This site asks a binder to handle opposite charges close together: arginines project from the target's helices, while a neighbouring loop is rich in acidic and polar side chains, with little hydrophobic surface to lean on. The target is a bacterial DUF2267 domain-containing protein, and the binder is an antibody Fv. All structures and effects here come from computation, not experiment.

Target sequence: MAMHVAAFEKTIEKSNAWIRELMQDLEWNDPQRAYRALRVVLHALRDHLPLGETAQLGAQLPMLLRGLYFEGWRPADRLAKERHEADFLLRVAEYFDNDSELETVGDLSRMVSAVFRILSRHVSRGEIADIVHLLPRELREYWA

Starting Fv: VH: EVQLVQSGPELKKPGASVKVSCKASGYTSTLYKMNWVRQAPGQGLEWMGWIFVATGRTTYADDFKGRFVFSLDTSVSTAYLQISSLKAEDTAVYYCERKKKTSNWGQGTLVTVSS VL: DIQVTQSPSSLSASVGDRVTITCITSTDGDVQINWYQQKPGKVPKLLISGDNTLQPGVPSRFSGSGSGTDFTLTISSLQPEDVATYYCLQKYELLSTFGQGTKVEIK

Modelled complex:
Amino acid sequence: MAMHVAAFEKTIEKSNAWIRELMQDLEWNDPQRAYRALRVVLHALRDHLPLGETAQLGAQLPMLLRGLYFEGWRPADRLAKERHEADFLLRVAEYFDNDSELETVGDLSRMVSAVFRILSRHVSRGEIADIVHLLPRELREYWA
Amino acid sequence: EVQLVQSGPELKKPGASVKVSCKASGYTSTLYKMNWVRQAPGQGLEWMGWIFVATGRTTYADDFKGRFVFSLDTSVSTAYLQISSLKAEDTAVYYCERKKKTSNWGQGTLVTVSS
Amino acid sequence: DIQVTQSPSSLSASVGDRVTITCITSTDGDVQINWYQQKPGKVPKLLISGDNTLQPGVPSRFSGSGSGTDFTLTISSLQPEDVATYYCLQKYELLSTFGQGTKVEIK
């Protein structure tokens, strides 16, 4: 007997919609690659935000992506102490060290900006403004 | 082609220091990490940590926090591993590895610590 | 903190045999596993990256698989040149840990 929970089906549908938007913005045709981009950028952003803001952003994510966003989070970790652009891009570069097309800082920056645009479309303007104000200045330019 | 050429073997006494070099050539990006890996005689590989070439940021495995220091001289495209207060158990081959899309290894540097 | 258990520690098989090497991670988080080969007297060589991608020049008889905490390197038909020690490298949260290694020999 197939049991389904409508909320689970809905969050899958919403999460896949974010992936398709990201693929379109980046002109990528691999949903797994777009998933990895969304994952690593959300994790890097999570680790650069204060606890309260991390929770507020999480509340505006689709339920499945909220679970993803909190996966492996260690708030007292060393990563929380390194909130500069270089540390943000380090996390992204290390995760994508096997990718053949993300070779430069510019490539990574374009990918990060695309994920931030997806967030701006789905997260309230007030929450985005709060996040941008809390980020290191160099990272704020990615929200342009 | 990326090539990593390491400095030659070292014979040291306990308490001394050593600096192993790893010169990179043929790379076109600084957006990569240089890993350091230790292999004691007859033993397996141990990941020591890495240095991110674009920023100089380091990460060390717990067992290598303290006496082991990674550094860069970007003017000569060279990464360094310095080990201070050498102990007999530091006797090992030390490798550098550039990891990006592919993996390139230096030839290894044998450091022997004996009285 | 993060540990990985590789098994077996050694194995002996005949040419043409299917060989399986296993790594078990200590976390079911988003772990990536790289597989390395080290032939006797040689430097290590990356065979398979964390997305199970074969590196250039690696024979197709090598494959990686796994999910959750269980990851496997398979050699579908062992050849004499595959005599080596194989290592998994667990990548998690900017830290890496090598497995203990598996020494593969021909009977």

Numbering runs sequentially along each chain, without an antibody scheme. Binder residues are marked heavy or light, and unmarked residues are the target's. The baseline is the best design so far.

The first candidate is heavy K101G in CDR-H3, where the lysine rests against S100 and shares a backbone hydrogen bond with D97. The way I see it, this is a predicted gain for binding, and it becomes the baseline. Glycine keeps the backbone bond, while heavy K99 and heavy K100 gain bonds to the backbone of D97 and D99, respectively. Removing the side chain probably lets the two loops fit more closely.

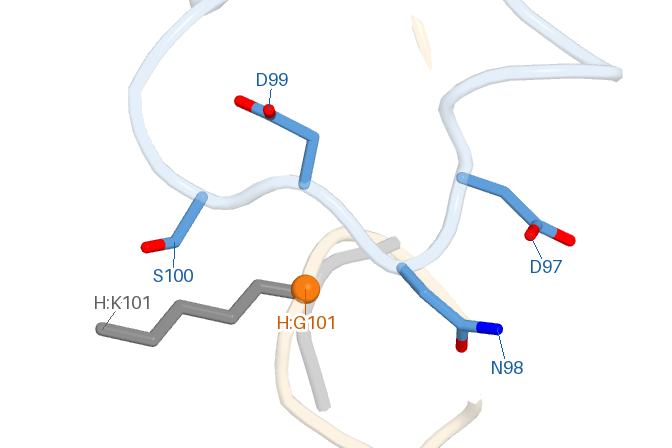
Heavy K101G beside D97, N98, D99 and S100, with the old side chain gray, the new one orange and target residues blue. Here and below, any dashes link polar atoms that lie close in one sampled model; the text goes by what most predictions agree on, which may be fewer bonds.

Heavy T55M replaces a CDR-H2 threonine that lies against L90. In the model, this variant looks like neither a better nor a worse binder than the baseline, which stands. Methionine also meets L90, but the pose shifts, and contacts gained by heavy L31 may merely offset those lost at R36.

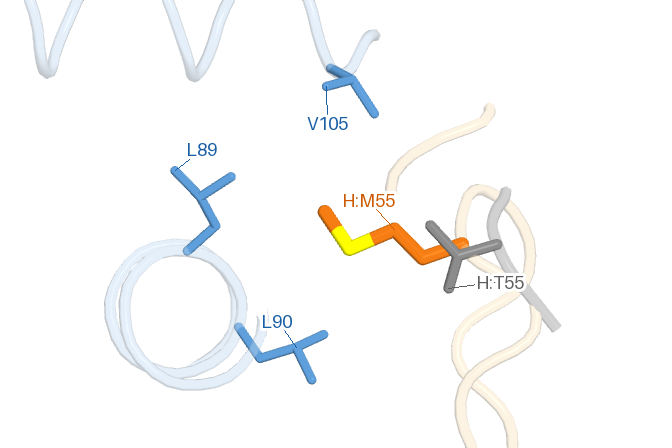
Heavy T55M near L89, L90 and V105, with the old binder overlaid on the new pose.

Heavy R57Y, also in CDR-H2, replaces an arginine that pairs with E82 and touches L90. With it present, the binder's hold is predicted to loosen, so it is dropped. Tyrosine keeps the L90 contact but cannot form the salt bridge, which likely explains the loss.

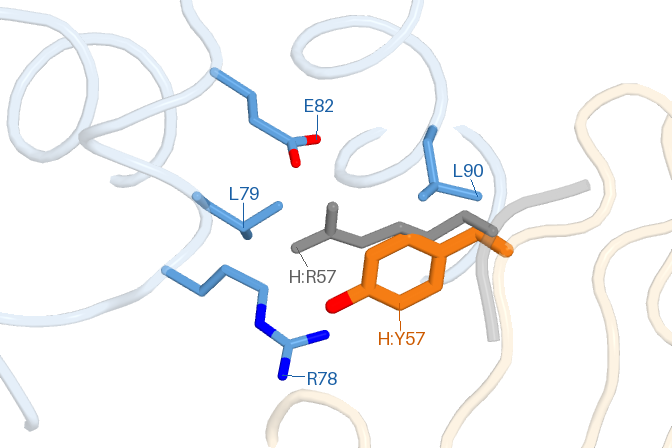
Heavy R57Y near R78, L79, E82 and L90.

Light N34Y changes a CDR-L1 asparagine that hydrogen-bonds to N98. Binding holds steady, per model, and the baseline is unchanged. Tyrosine keeps that bond and adds packing on N98, but heavy K99 and heavy K100 lose bonds to the same loop, apparently an even trade.

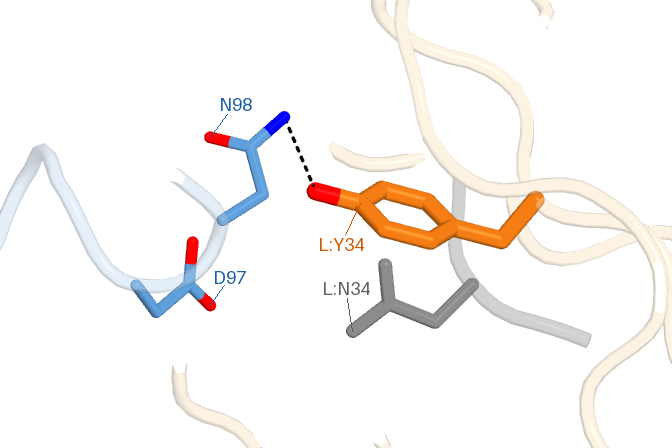
Light N34Y beside D97 and N98.

Heavy K33I removes a CDR-H1 lysine that lies along E94 and D97 and forms salt bridges with both. I read this as a non-event for predicted binding, and lysine stays. Isoleucine retains only the packing on E94. Heavy K99 now leans on D97, but the contacts do not really explain why losing the charge costs so little.

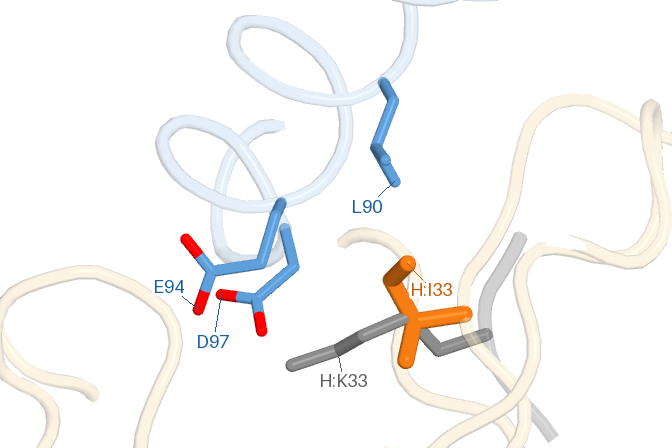
Heavy K33I near L90, E94 and D97.

Light D30E lengthens a CDR-L1 acid that pairs with R36 and R39, rests on R39 and hydrogen-bonds to Y95. The variant looks like a better binder in the model and becomes the baseline. Glutamate keeps only the R36 salt bridge but lies against Y35, R36 and R39. Its extra methylene plausibly buys enough surface contact to outweigh the lost polar bonds.

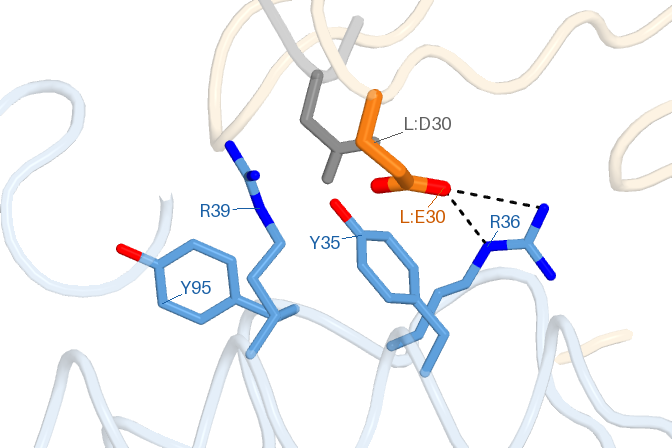
Light D30E among Y35, R36, R39 and Y95.

Light Q32R alters a CDR-L1 glutamine that touches R36 and N98 and hydrogen-bonds to the latter. With this substitution, the hold is expected to loosen sharply, and it is set aside. Arginine reaches D97 and the E94 backbone instead, the pose shifts, and heavy K33 loses contacts with both. The new cation may be repelled by R36 and compete for acids that already have a partner.

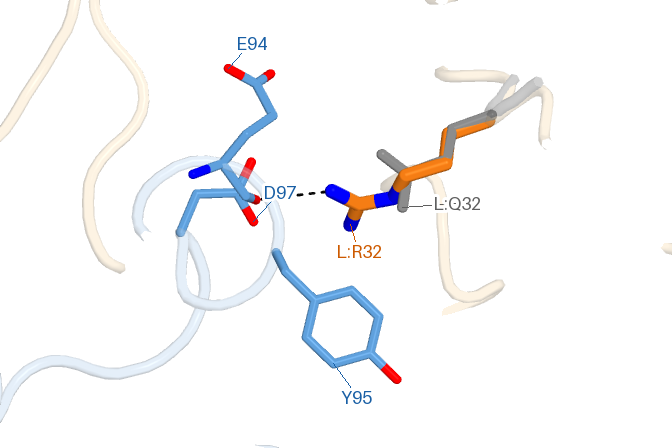
Light Q32R near E94, Y95 and D97, with the old binder overlaid on the new pose.

Light S49N changes a framework serine that hydrogen-bonds to N98. Binding rises, per model, and this candidate becomes the baseline. Asparagine sits against N98 and bonds to its backbone and to S100, while light D51 also engages both residues. Heavy K100 gives up backbone bonds, but the longer amide seems to support a richer polar network overall.

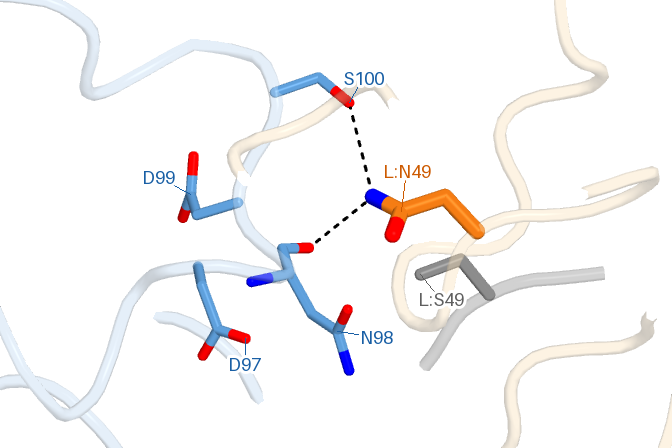
Light S49N beside D97, N98, D99 and S100.

Heavy K99L replaces a CDR-H3 lysine that lies on D97 and hydrogen-bonds to its backbone and to N98. To my eye, the predicted effect on binding is neutral, and it is not adopted. Leucine keeps only the packing. Light D51 loses its grip on the loop while heavy K100 regains backbone bonds, suggesting that the loop can be held in alternative ways.

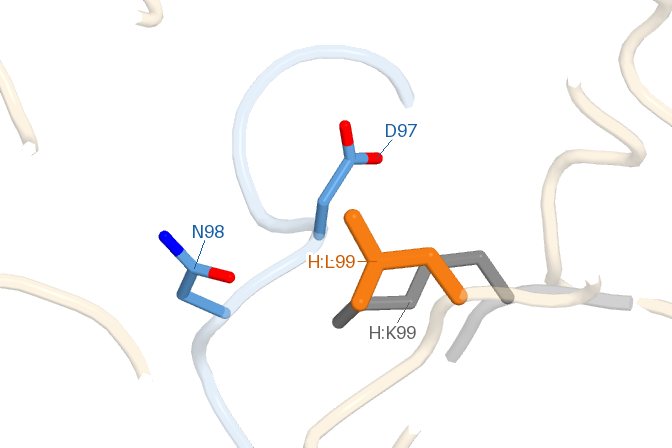
Heavy K99L beside D97 and N98.

Heavy R57Y returns on the current baseline, where the arginine pairs with E94 and lies against both it and the like-charged R91. The modelled variant looks like a far worse binder and is discarded. Tyrosine touches only L90, and light T53 loses its bond to S100. On both backgrounds the substitution removes a salt bridge, so reaching an acid appears to matter here.

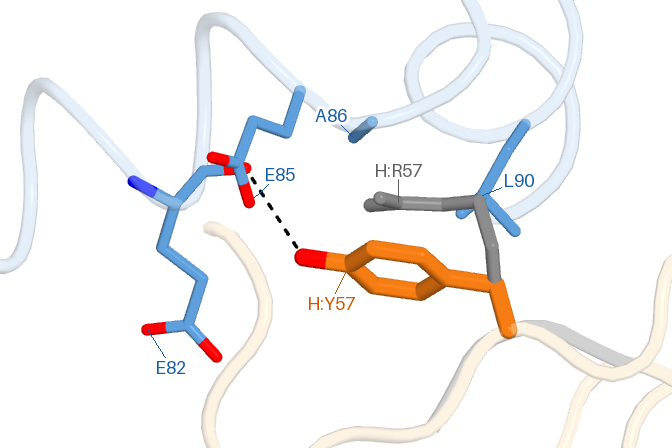
Heavy R57Y near E82, E85, A86 and L90, with the old binder overlaid on the new pose.

Light Q32R also recurs, with the glutamine still touching R36 and bonded to N98. With arginine present, the predicted hold weakens greatly, so glutamine stays. This time arginine pairs with E94, the pose shifts, and heavy K33 loses its D97 salt bridge. Since removing that lysine was tolerated earlier, the wider rearrangement and the lost N98 contact are likelier causes.

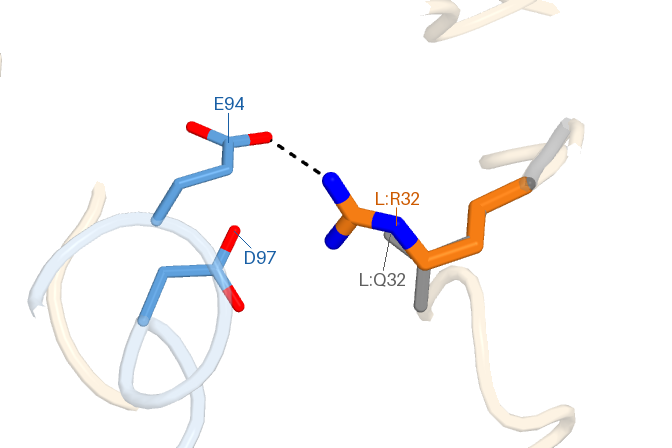
Light Q32R near E94 and D97, with the old binder overlaid on the new pose.

Heavy K100H replaces a CDR-H3 lysine that rests against E103. Modelled binding drops steeply, and the baseline stands. Histidine touches D97 and bonds to the backbone of D99 and L102, but the pose shifts, breaking the contacts of heavy F52 with E94 and heavy T55 with L90. The short, largely neutral ring may gain its local bonds at the expense of the overall fit.

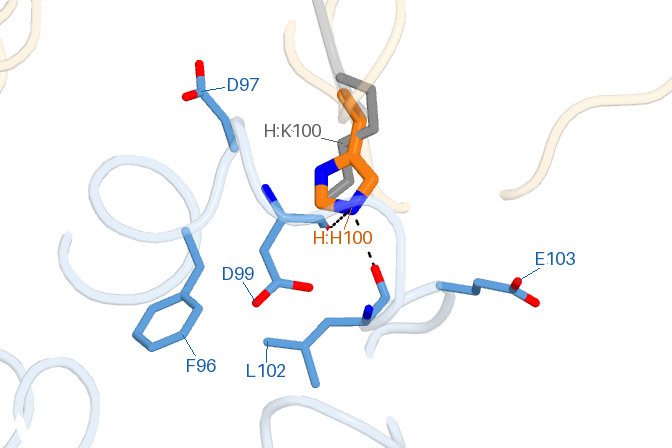
Heavy K100H among F96, D97, D99, L102 and E103, with the old binder overlaid on the new pose.

Light T53S trims a CDR-L2 threonine that hydrogen-bonds to S100. As I see it, predicted binding is essentially unaffected, and threonine is kept. Serine only grazes S100, while light D51 gains a backbone bond with N98 that may compensate.

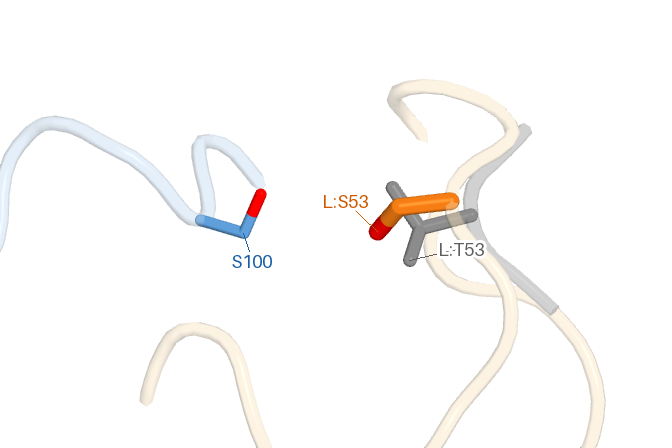
Light T53S beside S100.

Light L94F enlarges a CDR-L3 leucine nestled against E94 and Y95. The variant looks like a worse binder in the prediction and is not kept. Phenylalanine touches the same residues, so the contacts leave the loss unexplained, though a rigid ring may fit less comfortably.

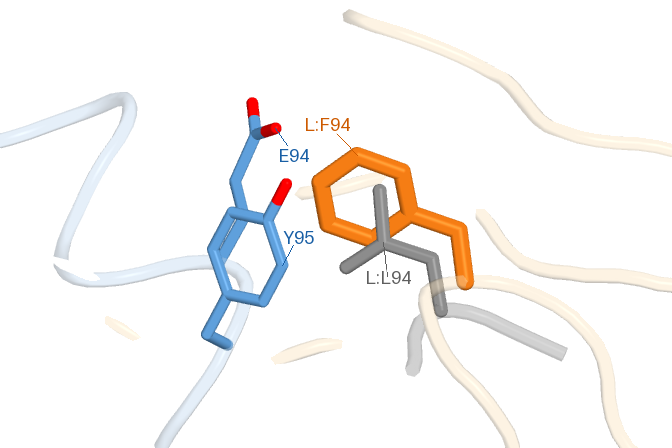
Light L94F beside E94 and Y95.

Light E93W replaces a CDR-L3 glutamate that pairs with R39 and lies on Y95. With tryptophan present, the hold is predicted to loosen severely, and the baseline is retained. The ring contacts R83 instead, the pose shifts, and heavy W50 and heavy F52 come away from E94. Lost charge and added bulk could both contribute.

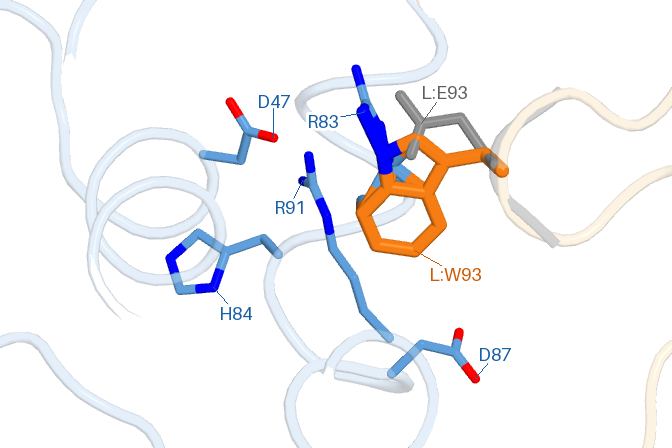
Light E93W near D47, R83, H84, D87 and R91, with the old binder overlaid on the new pose.

The best design overall combines heavy K101G, light D30E and light S49N. It is predicted to bind far better than the starting Fv, with a confidently modelled interface.

Final Fv: VH: EVQLVQSGPELKKPGASVKVSCKASGYTSTLYKMNWVRQAPGQGLEWMGWIFVATGRTTYADDFKGRFVFSLDTSVSTAYLQISSLKAEDTAVYYCERKKGTSNWGQGTLVTVSS VL: DIQVTQSPSSLSASVGDRVTITCITSTDGEVQINWYQQKPGKVPKLLINGDNTLQPGVPSRFSGSGSGTDFTLTISSLQPEDVATYYCLQKYELLSTFGQGTKVEIK

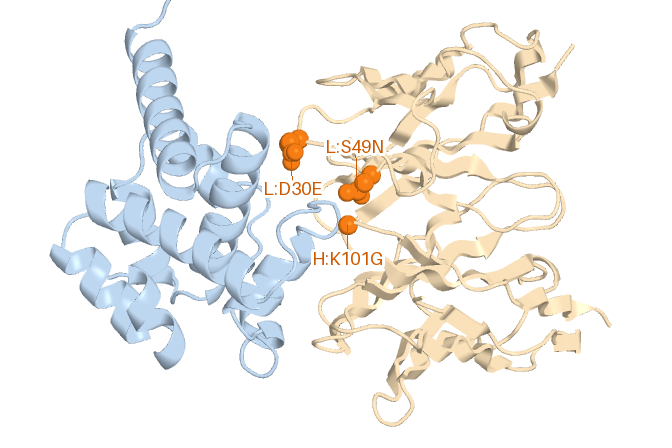
The final complex, with the target pale blue, the binder pale orange and side chains that differ from the start as orange spheres.

The predictions favor a binder that meets each part of this site with matching chemistry. The basic patch at R36 and R39, flanked by Y35 and Y95, suits glutamates at light 30 and light 93. The D97 to S100 loop suits glycine at heavy 101, which bonds through its backbone, and neutral amides at light 32 and light 49. Along the helix bearing L90 and E94, the models prefer arginine at heavy 57 and leucine at light 94, with heavy W50 and heavy F52 providing packing. Heavy 100 does better as lysine than as histidine.

Heavy 33, 55 and 99 and light 34 and 53 each tolerate the substitution tried, without predicted benefit. The changes to avoid are arginine at light 32 and rings in place of heavy R57, heavy K100, light E93 or light L94. A new salt bridge or hydrogen bond is a poor bargain in these models when it unsettles the rest of the interface.